# A nanobody against a Selenomonas DUF4258 protein

The target is a DUF4258 domain-containing protein from Selenomonas.

Target sequence: MEIEDIRKVYADHGMKIVGHAERRMRERHIELYEIRDAILHGEIIEARYDEEPRPRYLILKAAKGCAPLHVILGVDWRTVDVITAYRPNPQKWDSTFRYRRD

Starting nanobody: QVQLQESGGGLVQAGGSLRLSCTTSGFDDDLDTMSWFRQAPGEEREFVGRIFLYSGKTRYADSVKGRFTISRDNAKNTFYLQMNSLKTEDTAVYYCAAYDYPDGKLYWGQGTQVTVSS

Predicted complex (target, then binder):
């Protein structure tokens, strides 16, 4: 799926934040509006199609003056599950937070 | 540092049972999957089974379905492979492997030897 496909599923069905992701958001001080913003305005930087039960997408949202965010989504034609979310580590990701450092 | 350590390997008679453990440390708790693989001498590493940590769902290679079970201890960062009805063809070094989302890497343990005698 492309990011526009994901946004359509989100518009039609909303999102479900799984228990693991909800706990991580509290621990990492990631608010619900940041997740929505990542879905609506972020970009897919990785996709894993061999994962069950659904393909997984790594979404990047980065904007000037805002901390970058990574969100992992499990998506099919009826659901958007938020699997986890974290602030990317600049020692492991390049300055754009799109590519892993070697 | 991310580390995985297998234990519980050994010598067992065919038809017997053995439980392997995989203890994890150094992860940020964003693991997606924990998998078991095995490798017999002179053969390629073979998938045994996998647990998807956010759902608890498991998958197994056909050769071990119904005989092997993966589980986890939520209070400890420990995963188990329960092996029942063992056969001589199950003889191998068994490895655990974990996929960590922040690192985007599959991490491997050092392996534990399982030998099934007739």
């Amino acid at each position: 799926m492309e990011i526009e496909d994901i946004r359509k599923v989100y518009a039609d069905h909303g999102m479900k934040i799984v228990g693991h992701a909800e706990r991580r958001m509290r621990e990492r001080h990631i608010e619900l509006y940041e997740i929505r913003d990542a879905i609506l305005h972020g970009e897919i930087i990785e996709a894993r199609y061999d994962e069950e039960p659904r393909p997984r997408y790594l979404i990047l949202k980065a904007a000037k003056g805002c901390a970058p965010l990574h969100v992992i989504l499990g998506v099919d034609w009826r659901t958007v599950d938020v699997i986890t979310a974290y602030r990317p580590n600049p020692q492991k990701w390049d300055s754009t937070f799109r590519y892993r450092r070697d | 540092q991310v580390q995985l350590q297998e234990s519980g390997g050994g010598l067992v008679q065919a038809g017997g049972s053995l439980r392997l453990s995989c203890t994890t440390s150094g992860f940020d708790d964003d693991l997606d999957t924990m998998s078991w693989f095995r490798q017999a001498p002179g053969e390629e590493r073979e998938f045994v089974g996998r647990i998807f940590l956010y759902s608890g769902k498991t998958r197994y290679a056909d050769s071990v379905k119904g005989r092997f079970t993966i589980s986890r201890d939520n209070a400890k960062n420990t995963f188990y492979l329960q092996m029942n009805s063992l056969k001589t063809e199950d003889t191998a070094v068994y490895y655990c492997a974990a996929y960590d989302y922040p690192d985007g890497k599959l991490y491997w343990g050092q392996g534990t030897q399982v030998t099934v005698s007739s």

All structures and effects here are computed rather than measured, with each outcome drawn from a comparison of predicted interfaces.

## CDR2 and its neighbouring loops

The first mutant changes the nanobody's aspartate 32 to arginine in CDR1 and phenylalanine 52 to lysine in CDR2 (numbering is sequential along each chain). The starting design, which serves as the baseline, has no reliably predicted position on the target, so neither residue has known contacts. The mutant behaves in the model as a compromised binder and is dropped. Its placement is also uncertain, leaving no contacts to explain why the added positive charge does not help.

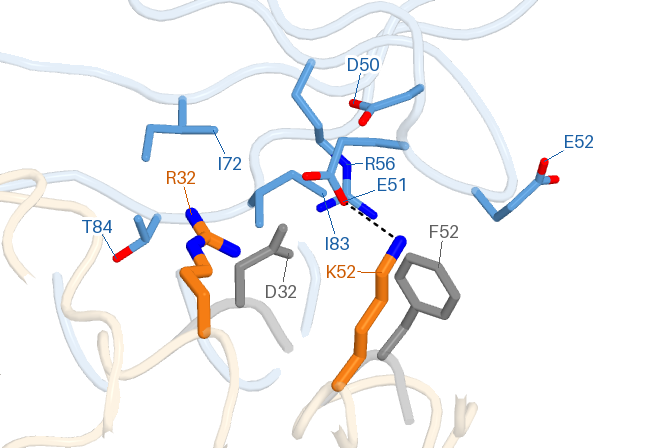
Aspartate 32 to arginine and phenylalanine 52 to lysine, with old side chains in gray, new ones in orange and target residues, including Asp50, Glu51, Glu52 and Arg56, in blue. These views use one predicted model apiece and draw its polar contacts as dashes; some don't hold up in repeat predictions, and the text doesn't count them.

The next mutant changes tyrosine 54 to valine, at a CDR2 position with no assigned partner. Its predicted affinity probably stays level with the baseline, and Tyr54 is retained. Trading the aromatic ring for a small branched side chain leaves the binding geometry unresolved.

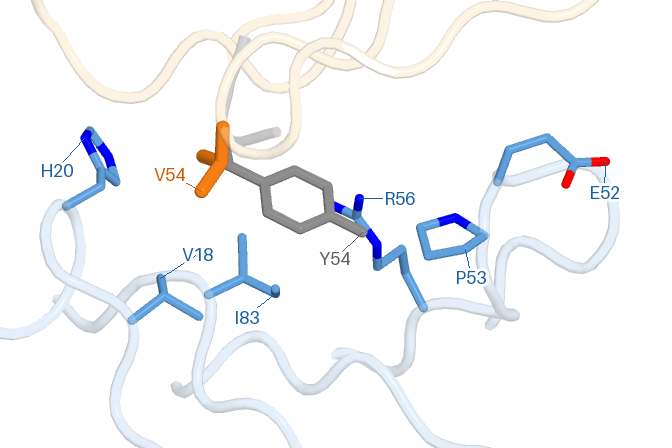
Tyrosine 54 to valine, with target Val18, His20, Pro53, Arg56 and Ile83.

Also in CDR2, arginine 59 to histidine replaces a long cation whose partners are undefined. The substitution is predicted to be neutral for binding, and the baseline stands. The shorter, mostly uncharged ring brings no dependable model of the complex.

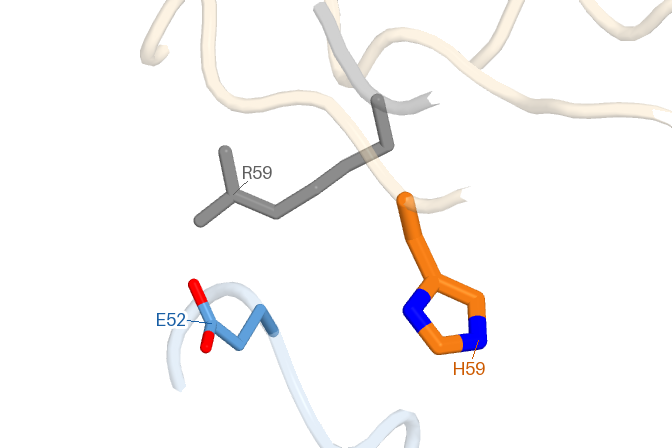
Arginine 59 to histidine, with target Glu52.

Tyrosine 54 to aspartate is then paired with tyrosine 99 to tryptophan in CDR3, neither tyrosine having established contacts. Introducing the pair decreases the predicted affinity, and both are discarded. Without a trustworthy structure, the loss cannot be assigned to either the new charge or the larger ring.

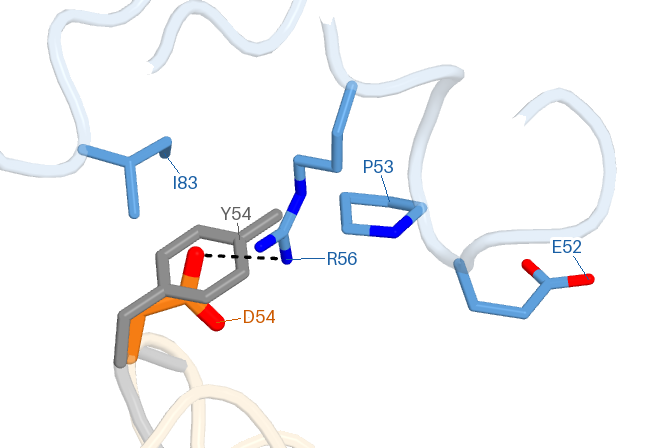
Tyrosine 54 to aspartate, with target Glu52, Pro53, Arg56 and Ile83.

Another mutant combines tyrosine 54 to arginine with glycine 104 to tyrosine in CDR3, again at positions without known partners. It is modelled as a poorer binder than the baseline and is set aside. Its orientation on the target remains unsettled, as does the cause of the decline.

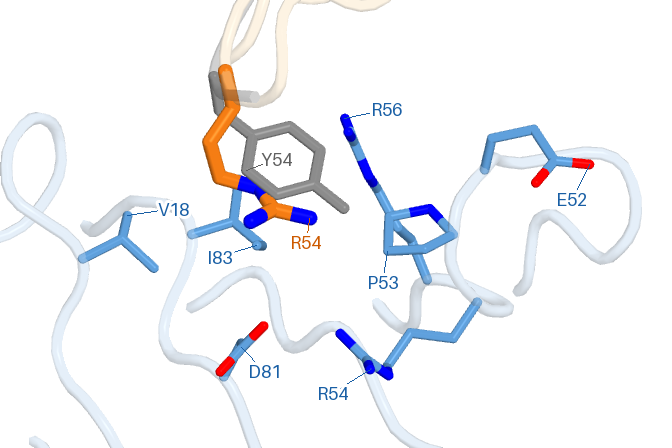
Tyrosine 54 to arginine, with target Glu52, Pro53, Arg54, Arg56 and Asp81.

Phenylalanine 52 to tryptophan comes next, together with tyrosine 101 to leucine in CDR3. Neither original residue has defined contacts. The mutant's predicted affinity rises far above that of the starting design, and it becomes the baseline.

The nanobody now takes up a definite position. Its Trp52 lies against target Glu51 and Glu52 and forms a hydrogen bond to Glu51, while its Leu101 rests on target Ile72. Tryptophan offers a broader face than phenylalanine and an NH donor, which plausibly suit this acidic loop, and leucine is a natural nonpolar partner for isoleucine. Since the substitutions arrive together, the gain belongs to the pair.

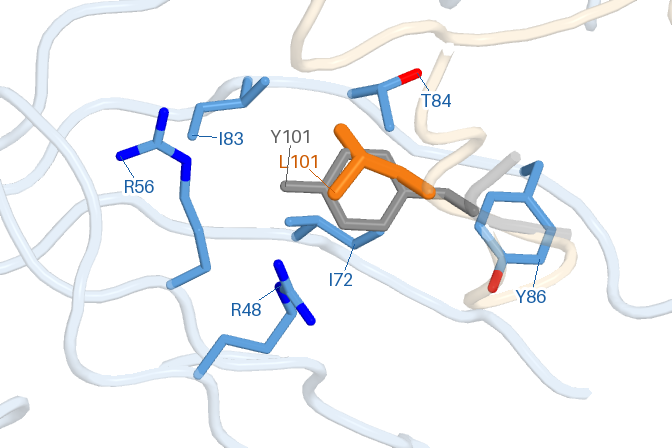
Tyrosine 101 to leucine, with target Arg48, Ile72, Ile83 and Tyr86.

## CDR3, CDR1 and the target's arginines

In CDR3, tyrosine 99 to arginine is combined with glycine 104 to leucine. The baseline's Tyr99 lies against target Arg48 and hydrogen-bonds to it, whereas Gly104 only grazes target Arg100. The pair is predicted to be strongly detrimental to binding and is not kept.

Arg99 forms a salt bridge with target Glu51 but approaches the positive charge of target Arg56. Leu104 meets target Arg48 and Arg100, and binder Asp103 settles against target Lys92. In CDR1, however, Asp29 loses its backbone hydrogen bond to target Arg24, and Asp30 loses both its hydrogen bond and its packing with target Thr84. Repulsion and a loosened CDR1 may outweigh the new contacts.

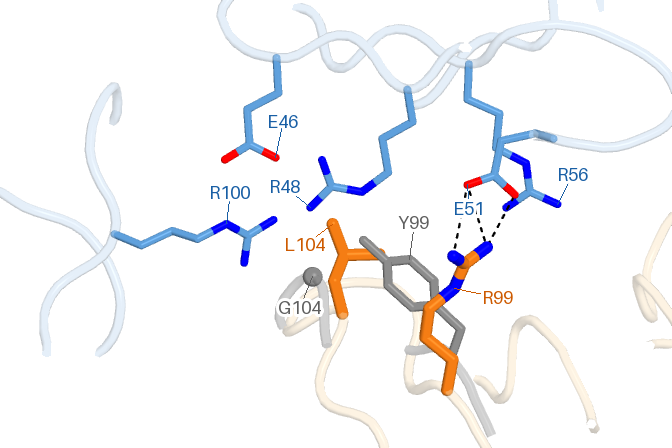
Tyrosine 99 to arginine and glycine 104 to leucine, with target Arg48, Glu51, Arg56 and Arg100.

Aspartate 29 to serine alters a CDR1 residue whose backbone hydrogen-bonds to target Arg24. Introducing it increases the predicted affinity, and Ser29 joins Trp52 and Leu101 in the baseline. Serine makes the same backbone bond, so the contacts do not explain the gain. A smaller, uncharged residue might ease repulsion between the binder's flanking Asp28 and Asp30.

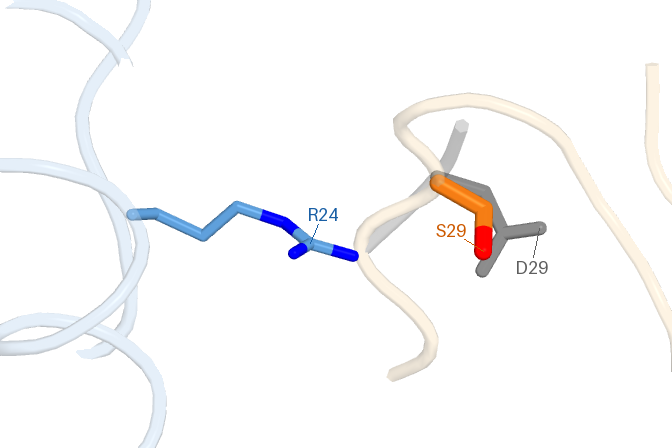
Aspartate 29 to serine, with target Arg24.

The next mutant enlarges two side chains, aspartate 32 to glutamate and leucine 101 to phenylalanine. Asp32 forms a salt bridge with target Arg56 while lying near the like-charged target Glu51, and Leu101 touches target Ile72. The mutant behaves in the model as a severely compromised binder, so the baseline stands.

Both new residues keep those partners. Phe101 even adds a backbone hydrogen bond to target Arg100, binder Asp103 gains packing with target Lys92, and binder Asp28 escapes the nearby charge of target Glu27. These contacts give no clear reason for the loss, although one or both sites may have little room for a larger residue.

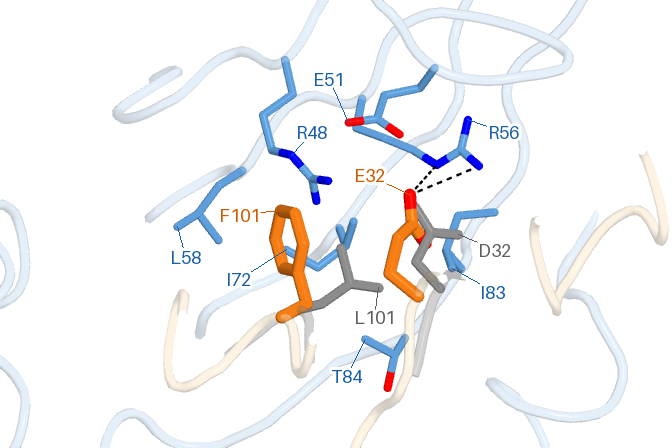
Leucine 101 to phenylalanine and aspartate 32 to glutamate, with target Glu51, Arg56, Leu58 and Ile72.

## The target's acidic loop and the surface facing CDR3

Tryptophan 52 to histidine shrinks the CDR2 ring that covers target Glu51 and Glu52 and hydrogen-bonds to Glu51. The computed affinity sinks far below the baseline, and Trp52 stays.

His52 touches target Glu52 and bonds to its backbone but no longer engages Glu51. Binder Lys57 loses its packing with target Glu52, and binder Arg59 its salt bridge with target Asp50, although binder Asp32 gains one with target Arg48. This single substitution shows the predicted importance of Trp52, whose large ring probably helps seat the rest of CDR2.

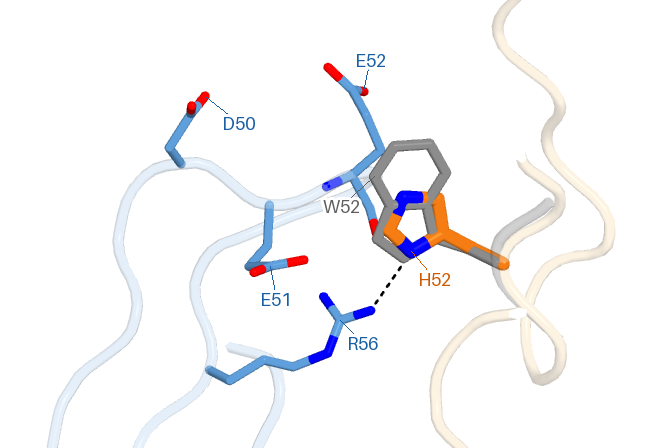
Tryptophan 52 to histidine, with target Asp50, Glu51, Glu52 and Arg56.

Tryptophan 52 to asparagine is paired with proline 102 to phenylalanine. Trp52 sits on the two target glutamates, while Pro102 in CDR3 leans on target Tyr86 and makes a backbone hydrogen bond to target Arg100. The combination is expected to be highly detrimental to binding and is rejected. The nanobody can no longer be placed with confidence. Losing the indole surface or the proline's restraint on the backbone could each contribute.

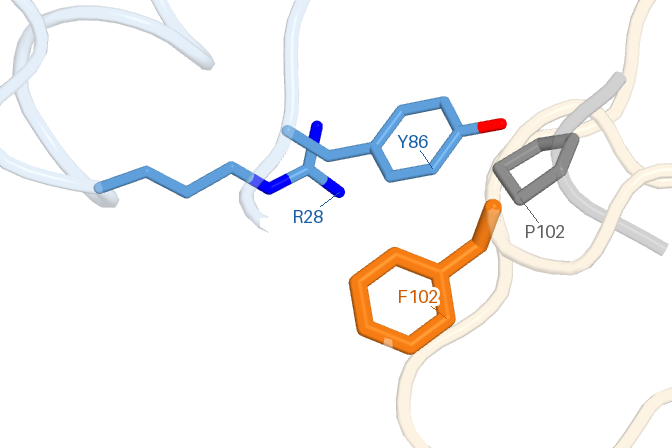
Proline 102 to phenylalanine, with target Arg28 and Tyr86.

Arginine 59 to tyrosine comes with tyrosine 99 to glutamate. In the baseline, Arg59 forms salt bridges with target Asp50 and Glu52, and Tyr99 engages target Arg48. Introducing the pair sharply decreases the predicted affinity, and neither is kept. No dependable geometry remains. Glutamate might seem a good partner for Arg48, but any such attraction apparently fails to make up for removing both the arginine's charge and the ring at position 99.

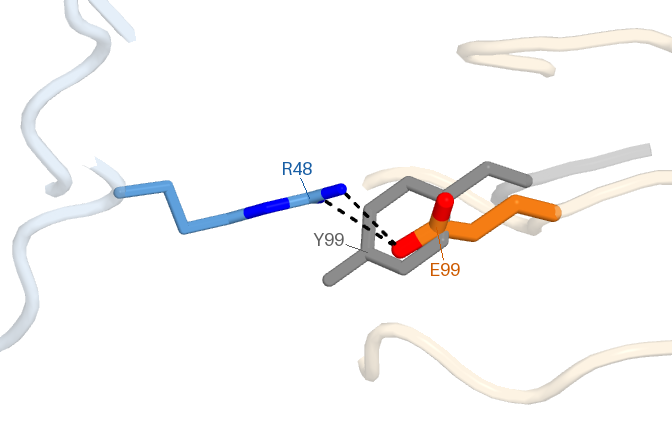
Tyrosine 99 to glutamate, with target Arg48.

Tyrosine 99 to arginine, now made alone, replaces the phenol that lies against target Arg48 and hydrogen-bonds to it. The mutant is modelled as a much weaker binder, and the baseline is unchanged. Arg99 puts its positive charge near Arg48, and binder Asp28 loses its salt bridge and backbone hydrogen bond with target Arg28, while also leaving the vicinity of target Glu27. Both Arg99 mutants thus approach a target arginine and shed CDR1 contacts, suggesting that a charge mismatch here disturbs the wider interface.

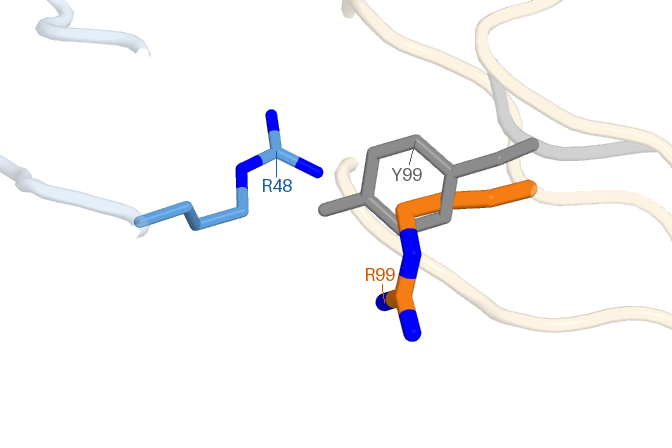
Tyrosine 99 to arginine, with target Arg48.

Tryptophan 52 to phenylalanine restores the starting residue opposite target Glu51 and Glu52. It is accompanied by aspartate 103 to serine, at a CDR3 position that makes a salt bridge with target Lys92 and a backbone hydrogen bond to target Arg100. The predicted affinity falls far below the baseline, and the mutant is dropped. Its contacts cannot be reliably modelled. Phenylalanine lacks the indole's donor and serine lacks the charge, so either substitution or both could be responsible.

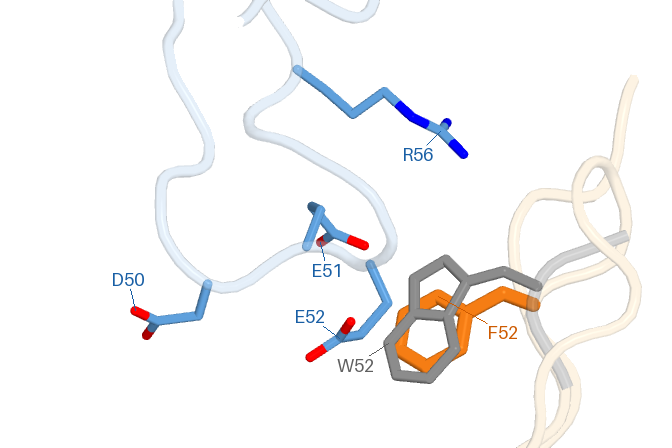
Tryptophan 52 to phenylalanine, with target Asp50, Glu51, Glu52 and Arg56.

Lysine 57 to isoleucine in CDR2 is combined with tyrosine 99 to phenylalanine. Lys57 rests against target Glu52, and Tyr99 offers target Arg48 both packing and a hydrogen bond. The pair is predicted to be about neutral for binding and is not adopted.

Ile57 keeps the Glu52 contact and also reaches target Pro53. Phe99 stays against Arg48 without the hydrogen bond. The ring at position 99 therefore seems to matter more than its hydroxyl, although a gain at one site could hide a loss at the other.

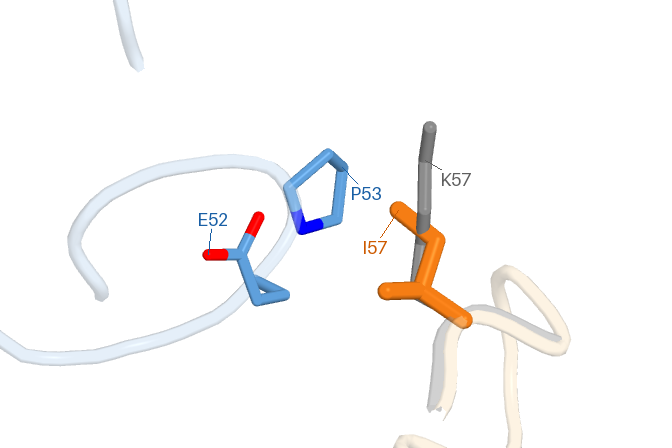
Lysine 57 to isoleucine, with target Glu52 and Pro53.

Tryptophan 52 to methionine is also paired with tyrosine 99 to phenylalanine, altering the rings that meet the target's two glutamates and its Arg48, respectively. Introducing them greatly decreases the computed affinity, and the baseline stands.

Phe99 again lies on Arg48, but Met52 touches only target Glu52, and binder Arg59 loses its salt bridge with target Asp50. Binder Tyr54 gives up target Pro53 for packing and a hydrogen bond with target His20, and binder Asp32 gains a salt bridge with Arg48. Methionine is the likelier cause of the loss, since Phe99 is tolerated alongside Ile57 and several of these shifts also occur with His52.

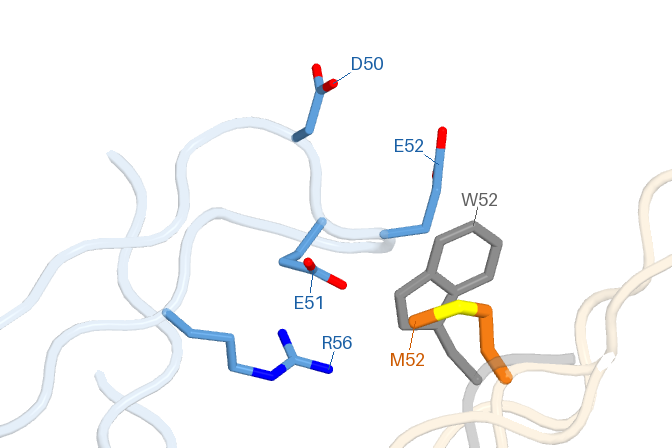
Tryptophan 52 to methionine, with target Asp50, Glu51, Glu52 and Arg56.

## The interface as a whole

The best design carries aspartate 29 to serine, phenylalanine 52 to tryptophan and tyrosine 101 to leucine. Its interface is confidently modelled, and it is predicted to bind far better than the starting nanobody.

Final sequence: QVQLQESGGGLVQAGGSLRLSCTTSGFDSDLDTMSWFRQAPGEEREFVGRIWLYSGKTRYADSVKGRFTISRDNAKNTFYLQMNSLKTEDTAVYYCAAYDLPDGKLYWGQGTQVTVSS

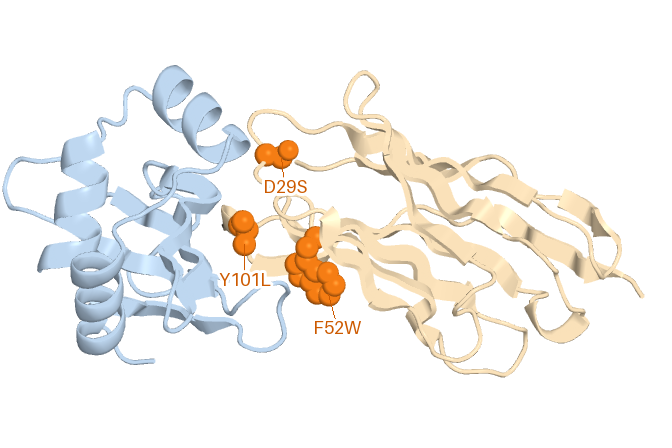
The final complex, with the target in pale blue, the binder in pale orange and the substituted Ser29, Trp52 and Leu101 side chains as orange spheres.

At the target's acidic loop, Asp50 to Glu52, the predictions favor tryptophan at binder position 52, supplying a broad surface and a hydrogen bond, with Arg59 providing the opposite charge. Nearby, binder Tyr54 lies among target Val18, Pro53, Arg56 and Ile83, though its contribution in this arrangement is untested. Position 57 appears to accept lysine or isoleucine.

Against the target's basic residues, the favored design places aspartates. Binder Asp28 pairs with target Arg28, Asp30 with Arg24 and Arg28, Asp32 with Arg56, and Asp103 with Lys92. Position 29, which bonds through its backbone, fares better with serine. In CDR3, the predictions favor tyrosine or perhaps phenylalanine at 99 against target Arg48, and keep leucine at 101 on target Ile72 and proline at 102 on target Tyr86.

The predictions most clearly disfavor a smaller side chain at 52 and arginine at 99. Enlarging residues 32 and 101, or replacing Arg59, Pro102 or Asp103, also looks risky, although that evidence comes only from paired substitutions.